# Recognition of a TNase-like domain by a nanobody

A surface that mixes charged and nonpolar groups poses a double problem: a binder must cover the hydrocarbon without leaving charges cut off from both water and a partner. The site studied here, on a TNase-like domain-containing protein from Pseudomonadaceae, was such a surface. Its helices displayed arginines and glutamates alongside leucine and valine, its strands carried a tryptophan and a threonine, and a loop presented cysteines and glycines.

Target sequence: MRRILSILLLSLSGAALAHEQCRVSAIDSGDRLTCRGDDGLSRSIHLRGIEAPDEPFAQRARETLQRLALGRTASLRAAQRQADGTLRAAVWVEPADCPGCGQTLDAGRALLSVGLARWRSADEQDAEEQGQYAFEEQEARARRIGLWRAP

Starting nanobody: QVQLQESGGGLVQPGGSLRLSCAASGLTFSSEFMVWVRQAPEKGLEWVSTINPDGGNTYYKDSVKGRFTVSRDNAKNTLYLQMNSLKPEDAAQYYCARSPTFASLLEGFAYRGQGTQVTVSS

This is the structural model for those sequences.
Amino acid sequence: MRRILSILLLSLSGAALAHEQCRVSAIDSGDRLTCRGDDGLSRSIHLRGIEAPDEPFAQRARETLQRLALGRTASLRAAQRQADGTLRAAVWVEPADCPGCGQTLDAGRALLSVGLARWRSADEQDAEEQGQYAFEEQEARARRIGLWRAP
Amino acid sequence: QVQLQESGGGLVQPGGSLRLSCAASGLTFSSEFMVWVRQAPEKGLEWVSTINPDGGNTYYKDSVKGRFTVSRDNAKNTLYLQMNSLKPEDAAQYYCARSPTFASLLEGFAYRGQGTQVTVSS
Repeated sequence: MRRILSILLLSLSGAALAHEQCRVSAIDSGDRLTCRGDDGLSRSIHLRGIEAPDEPFAQRARETLQRLALGRTASLRAAQRQADGTLRAAVWVEPADCPGCGQTLDAGRALLSVGLARWRSADEQDAEEQGQYAFEEQEARARRIGLWRAP
Repeated sequence: QVQLQESGGGLVQPGGSLRLSCAASGLTFSSEFMVWVRQAPEKGLEWVSTINPDGGNTYYKDSVKGRFTVSRDNAKNTLYLQMNSLKPEDAAQYYCARSPTFASLLEGFAYRGQGTQVTVSS
């Protein structure tokens, strides 16, 4: 009984999802960050489904990811270890403009929505995430936002 | 194009109840985290509540927990906020938005409607 209450407050139950939590300690580029887990170990994360743009937007993409995530606790979703030791994962954080709303912001999706990333459709994503990422890129292109401003 | 339209506001006495609605179009509503935010005069936007795409997880600002209930009907593309035990400090213009709320980090931003006014007077 006591352990059931603790599990319900601290973890996702059942066989559904185990979302790794970590604190973002550095932003390495517009699509990469470093995140420290409760075990004290740092993880190199490549944001799944996005590719940071080249200059002149590369620094803006990095700075935007910094504003979204640096110093925050992130939830890593569907993390997959790559051969080089990097984790490819969706990075979910609490939005700065919605304190107390939980980790409801997908940082990669947010970068697509403002035209500061390209959708990397070759990454392994489930159908819902693929559709969401495609939609954000399509909307940013149609509105000529960020890297889509110039023809 | 995303469009959101809030309704259901009005004047109530302290302790009263209101149910807000948000009609959504131009998006795959069932795939979106949706939020309620509010703005009182001379204050910034304040987050109130969030609901996940299938409605199974809800989140609330501490001051409204136990009084407010967010829900959604994905078949009708409609978001709801049931507000009970209303207090004077709940008086505000209420808006719905898709998450990310104000991911207007540059020129992309969360869409919101015109809002609906909630007034609580003693």

All structures and changes in binding described here were predicted, and none was measured. Residues are numbered sequentially along each chain, not by an antibody scheme.

In the starting model, the nanobody formed salt bridges from Glu32 to target Arg109 and from Arg98 to target Glu136. Its Phe33 lay against target Thr104, while its Trp47, Tyr59 and Phe102 met the target loop running from Asp97 to Cys101. Binder Leu105 covered target Leu68 and Val114, and binder Tyr111 rested on target Arg143. Each mutant was compared with the parent sequence, meaning the best-ranked design up to that point.

## R98Q + G108A

The CDR3 mutant R98Q + G108A ranked worse than the parent sequence. Binder Arg98 had paired with target Glu136 while lying near the like charge of Arg109, and binder Gly108 had only grazed target Val114 and Ile145. Glutamine would remove both the repulsion and the salt bridge, possibly a poor exchange. The mutant could not be placed reliably on the target, however, and the added methyl group at position 108 may also have mattered.

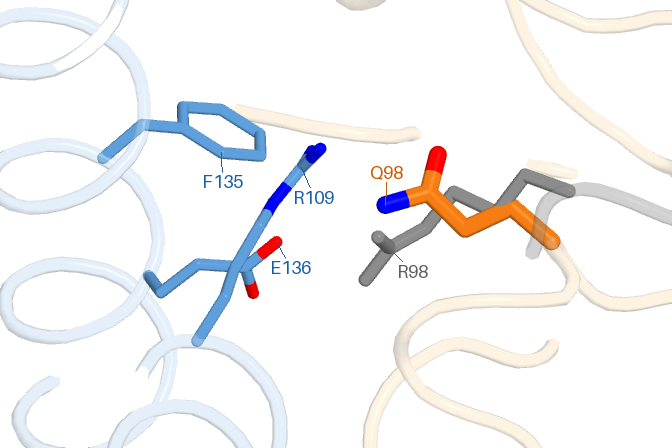
R98Q near target Arg109, Phe135 and Glu136, with the old side chain in gray, the new one in orange and target residues in blue. Each close-up shows one of several predicted models, with close polar atoms joined by dashes; the description keeps to bonds found in a majority of the models.

## E32D + F33M

Predicted affinity decreased with E32D + F33M in CDR1. Aspartate kept the charge that had paired with target Arg109 but shortened its reach, and methionine put a flexible chain where a ring had met target Thr104. Reach and shape were plausible causes, although no dependable model of the new contacts emerged.

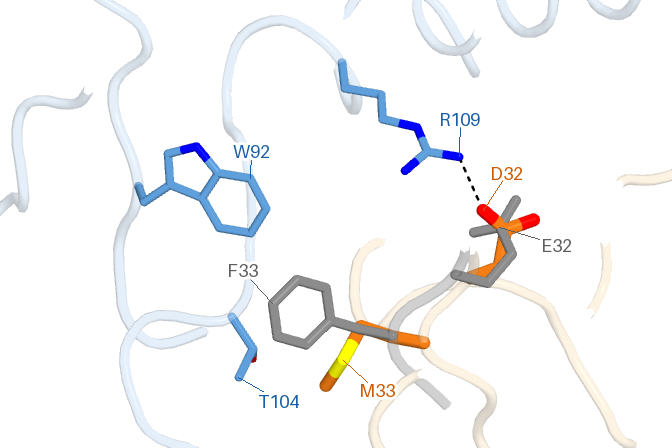
E32D + F33M beside target Trp92, Thr104 and Arg109.

## E32T + Y59M

Computed binding went down sharply for E32T + Y59M. Threonine, short and neutral, could not reproduce the salt bridge to target Arg109, and CDR2 gave up the ring that had rested on target Cys101. With the mutant's binding geometry uncertain, the loss could not be assigned to either mutation.

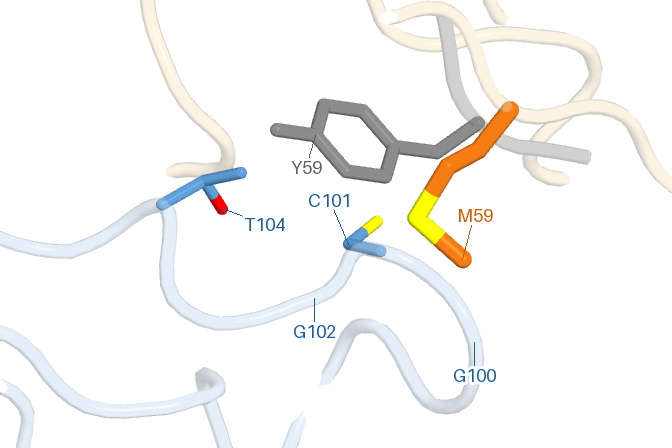
Y59M with target Gly100, Cys101, Gly102 and Thr104.

## E32Q + F33T

E32Q + F33T ranked far worse. Glutamine nearly matched glutamate in shape but offered target Arg109 no opposite charge, while threonine had much less surface than phenylalanine to lay against target Thr104. CDR1 had probably lost both attraction and packing, though the complex was too poorly defined to confirm this.

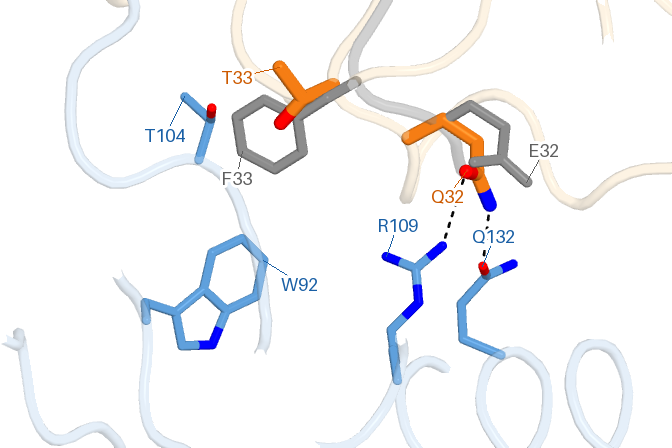
E32Q + F33T near target Trp92, Thr104, Arg109 and Gln132.

## T50W + F102K

The mutations T50W + F102K brought a large decrease in predicted affinity. Binder Thr50, in CDR2, had lightly touched target Cys98 and Cys101, and binder Phe102, in CDR3, had lain against target Asp97. No reliable arrangement was found for the mutant. The bulky indole may have crowded the cysteine loop, and any attraction between lysine and Asp97 was evidently insufficient to rescue the pair.

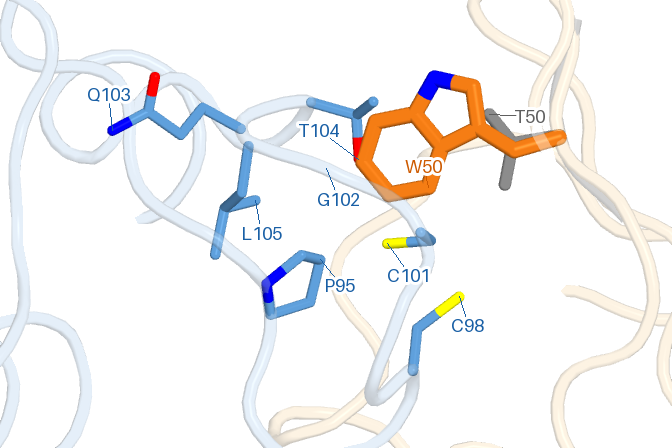
T50W, laid onto the parent's pose, with target Cys98, Cys101, Thr104 and their neighbors.

## S31K + E32Y

With S31K + E32Y, computed binding fell steeply. Binder Ser31 had made marginal contact with target Glu128 and Gln132, so a lysine there might have found an acidic partner. Tyrosine at position 32, however, removed the charge facing target Arg109. That loss may have dominated, but the new contacts remained unresolved.

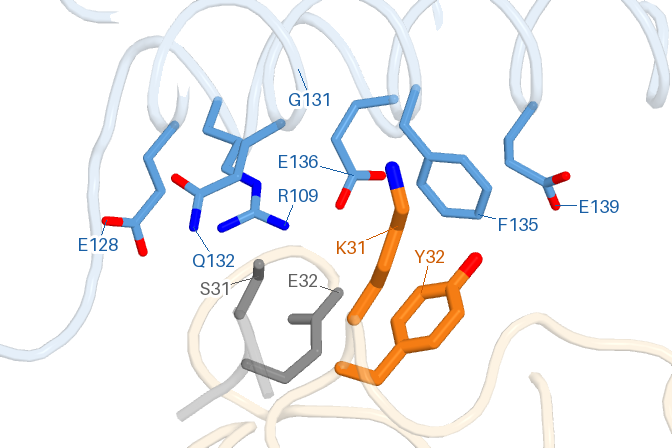
S31K + E32Y among target residues including Arg109, Glu128, Gln132 and Glu136.

## Y59M + R98I

The Y59M + R98I mutant ranked far worse than the parent sequence. It lacked the aromatic ring that had covered target Cys101 and the cation that had paired with target Glu136. Its position on the target was uncertain, but a branched hydrocarbon would probably be a poor neighbor for target Glu136 and Arg109.

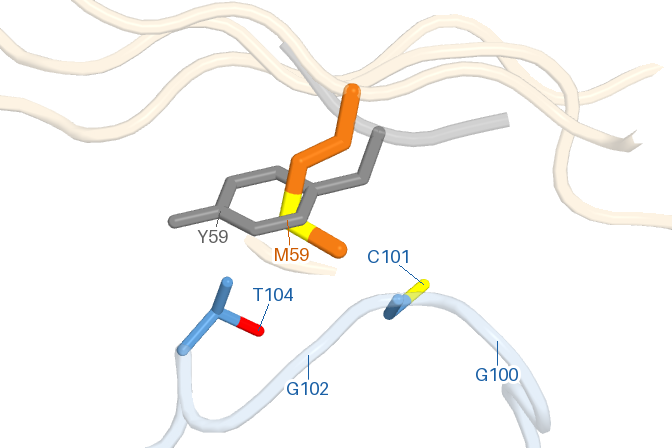
Y59M beside the target segment from Gly100 to Gly102, with Thr104.

## E32F + L105I

Predicted affinity decreased when E32F was combined with L105I. Phenylalanine could form no salt bridge with target Arg109. In CDR3, isoleucine preserved the nonpolar character of the leucine that had touched target Leu68 and Val114, while moving its branch toward the backbone. Either change could have contributed, and no trustworthy structure distinguished them.

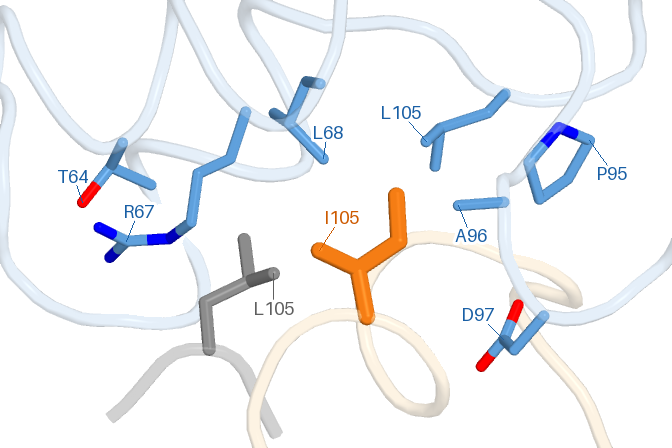
L105I, laid onto the parent's pose, near target Thr64, Arg67, Leu68 and Asp97.

## F33N + T50I

F33N + T50I lowered computed binding greatly. A small polar amide replaced the ring against target Thr104, and isoleucine added bulk where threonine had skimmed target Cys98 and Cys101. The mutant had no well-defined placement, but its rank was consistent with a need for a broad side chain at binder position 33, a compact one at position 50, or both.

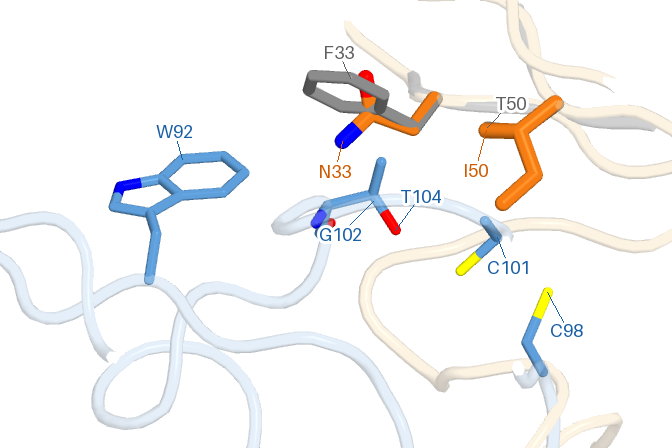
F33N + T50I, laid onto the parent's pose, with target Trp92, Cys98, Cys101 and Thr104.

## F102K + L105D

The pair F102K + L105D ranked worse. Both mutations put charges in place of nonpolar CDR3 side chains, which had met target Asp97 and the Leu68 and Val114 patch, respectively. Stripping water from a carboxylate beside hydrocarbon is costly, which offered a reasonable explanation in the absence of a credible model of the complex.

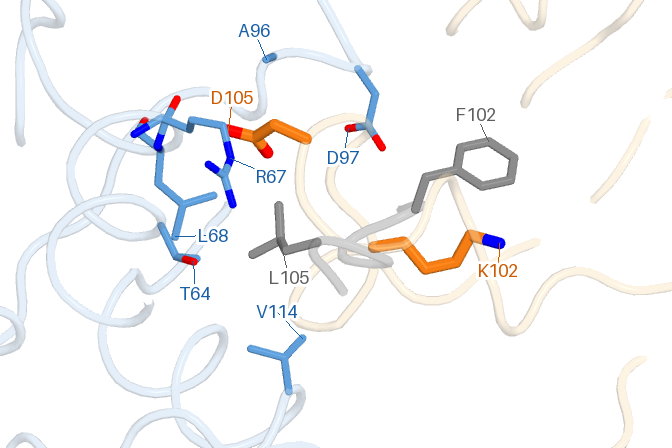
F102K + L105D, laid onto the parent's pose, near target Arg67, Leu68, Asp97 and Val114.

## S31R + F33K

For S31R + F33K, predicted affinity probably decreased. Arginine might have reached target Glu128, which serine had scarcely touched, whereas lysine replaced the flat ring against target Thr104 with a flexible, charged chain. The new contacts could not be established, so any balance between these effects remained conjecture.

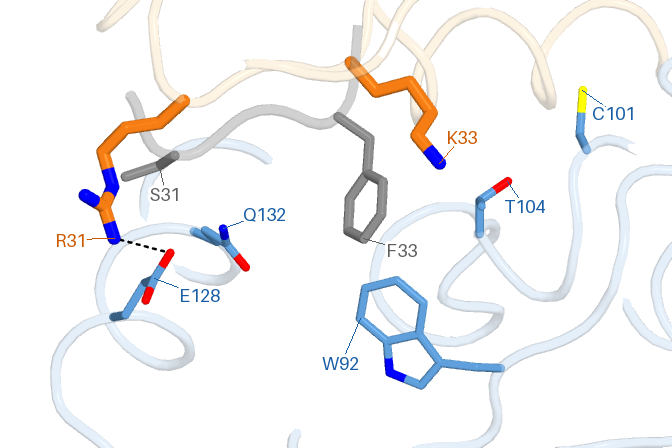
S31R + F33K with target Trp92, Thr104, Glu128 and Gln132.

## E32S + F33M

Computed binding went far down with E32S + F33M, and the starting nanobody remained the parent sequence. Serine had neither the charge nor the length that had served target Arg109, and the ring at target Thr104 was again missing. No secure binding geometry was obtained. The same methionine had accompanied a smaller loss alongside aspartate, suggesting that negative charge at binder position 32 had value even on a shorter side chain.

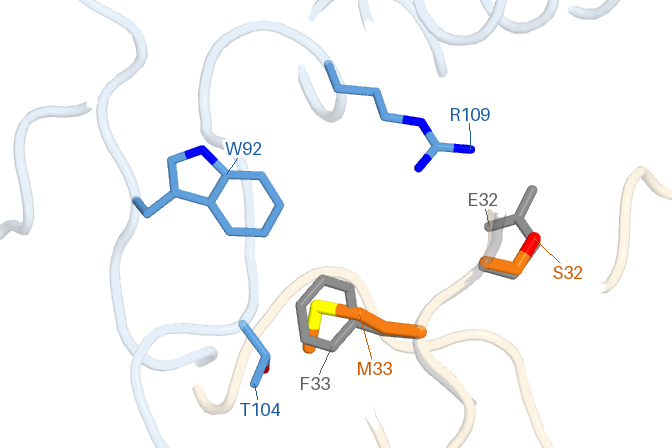
E32S + F33M, laid onto the parent's pose, beside target Trp92, Thr104 and Arg109.

## G26D + F102Y

Predicted affinity increased greatly with G26D + F102Y, which became the parent sequence. In CDR1, Asp26 only brushed target Phe135, as glycine had. Binder Tyr102 kept the contact with target Asp97 and also reached Cys98.

Elsewhere, binder Gln1 settled against target Ala142 and binder Glu107 gained a salt bridge to target Arg67, while binder Leu105 lost its packing with target Leu68. These scattered changes suggested a small adjustment across the interface. The local contacts did not explain so large a gain, and neither mutation was tested alone.

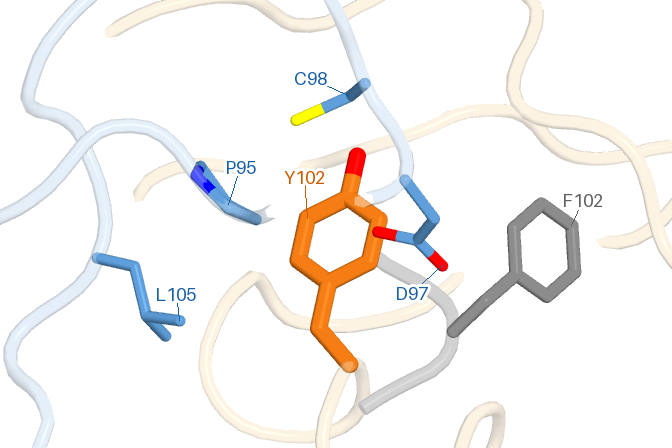
F102Y with target Pro95, Asp97, Cys98 and Leu105.

## Y102F + S104T

Y102F + S104T ranked worse than the new parent sequence and was not retained. The ring at binder position 102 moved from target Asp97 and Cys98 to Pro95. At binder position 104, serine's faint contact with target Val114 gave way to threonine's equally faint contact with Leu68.

Binder Tyr59 gained target Cys98, but packing was lost between binder Phe33 and target Trp92, binder Trp47 and target Cys101, and binder Thr50 and target Thr104. This loosening along the strands and cysteine loop may have caused the decline.

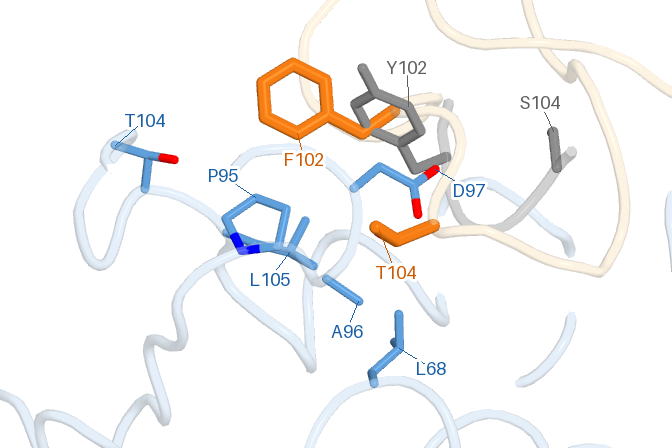
Y102F + S104T, with the old binder laid onto the new pose, near target Leu68, Pro95 and Asp97.

## Y102F + E107L

Computed binding went up with Y102F + E107L, and this mutant, still carrying Asp26, became the parent sequence. Binder Phe102 kept the contact with target Cys98 but no longer packed against Asp97. Binder Glu107 had formed a hydrogen bond to target Thr64, packed against Thr64 and Leu116, and paired with Arg67. Leucine instead simply lay against Arg67, and binder Phe109 gained contact with target Arg60.

Arginine offers methylene groups and a flat face as well as a charge, and leucine could use these without the cost of desolvating a carboxylate. Because Y102F had appeared in both a loss and a gain, E107L was the likelier source of the improvement, although it was not isolated.

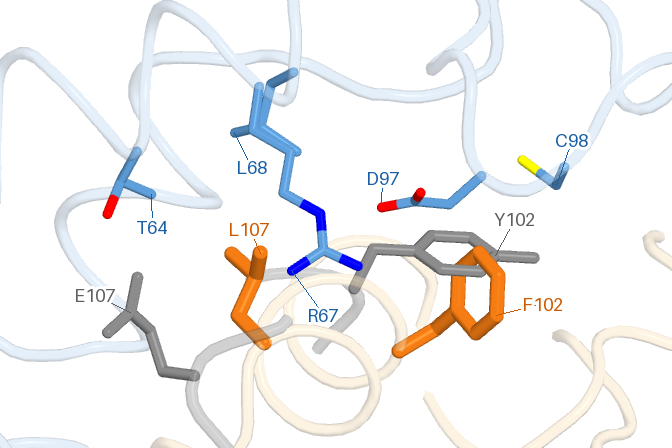
Y102F + E107L, with the old binder laid onto the new pose, near target Thr64, Arg67, Asp97 and Cys98.

## S104D + L107P

A large decrease in predicted affinity followed S104D + L107P. Binder Ser104 had packed against target Val114 in the parent, whereas aspartate only grazed target Arg67 and Ala96. Proline lost leucine's contact with Arg67 and found no stable replacement.

The nanobody shifted on the target. Its Tyr111 gained target Glu139, but its Gln1 left target Ala142, and its Val2 lost both packing and a backbone hydrogen bond to Glu139. A charge beside valine, a proline restricting the CDR3 backbone, or both may have driven the movement.

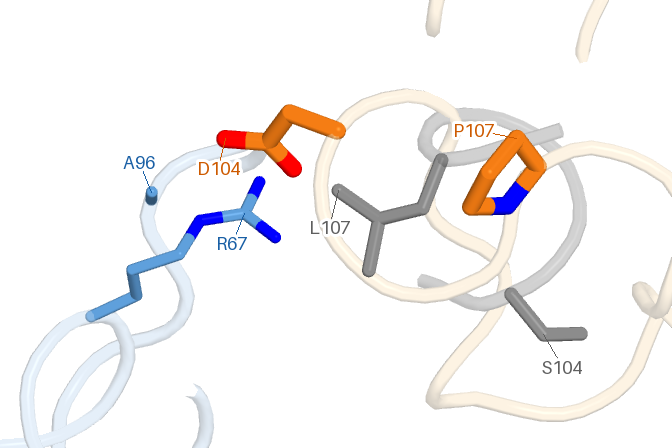
S104D + L107P, with the old binder laid onto the new pose, beside target Arg67 and Ala96.

## The sequence carrying G26D + E107L

The best design of the series differed from the start by G26D + E107L, position 102 having returned to phenylalanine. It ranked far better than the starting nanobody, and its interface was predicted with confidence.

Final sequence: QVQLQESGGGLVQPGGSLRLSCAASDLTFSSEFMVWVRQAPEKGLEWVSTINPDGGNTYYKDSVKGRFTVSRDNAKNTLYLQMNSLKPEDAAQYYCARSPTFASLLLGFAYRGQGTQVTVSS

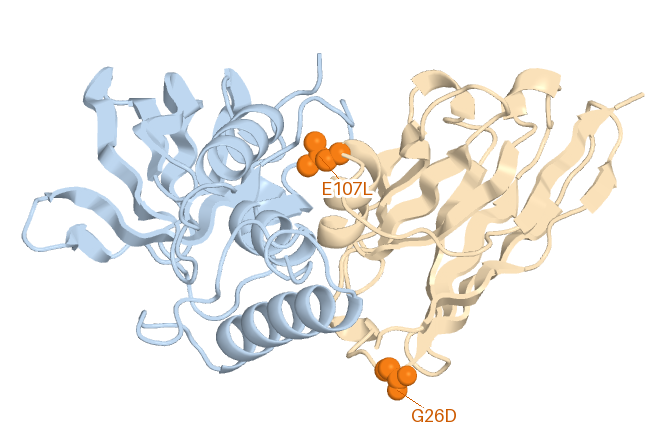
The whole final complex, with the target in pale blue, the binder in pale orange and the side chains introduced by G26D + E107L as orange spheres.

## What the predictions favored

At the charged helices, the predictions favored complementary partners: binder Glu32 for target Arg109, and binder Arg98 for target Glu136. Along the strands and cysteine loop they favored aromatic surfaces, with binder Phe33 on target Trp92 and Thr104, and binder Trp47 and Tyr59 around target Cys101, accompanied by a compact Thr50. Binder position 102 accommodated phenylalanine or tyrosine against target Cys98.

The later part of CDR3 was best served by uncharged packing: a small Ser104 on target Val114, Leu107 on target Arg67, Phe109 on target Arg60, Val114 and Leu116, and Tyr111 on target Arg143. Hydrogen bonds involving the backbone tied binder Val2 to target Glu139 and Arg143, and binder Ser99 and Pro100 to target Thr104 and Ser113, respectively. These three binder positions, like 47, 109 and 111, were never varied. Binder Asp26 belonged to the best-ranked designs, although its contacts did not show why.

The predictions disfavored mutants that shortened or neutralized binder Glu32, removed Arg98, replaced the rings at positions 33 or 59, or enlarged position 50. They also disfavored those with a charge at 102, 104 or 105, or a proline at 107. Since all mutations came in pairs, these preferences were inferences, best supported where several different replacements pointed the same way, as at positions 32 and 33.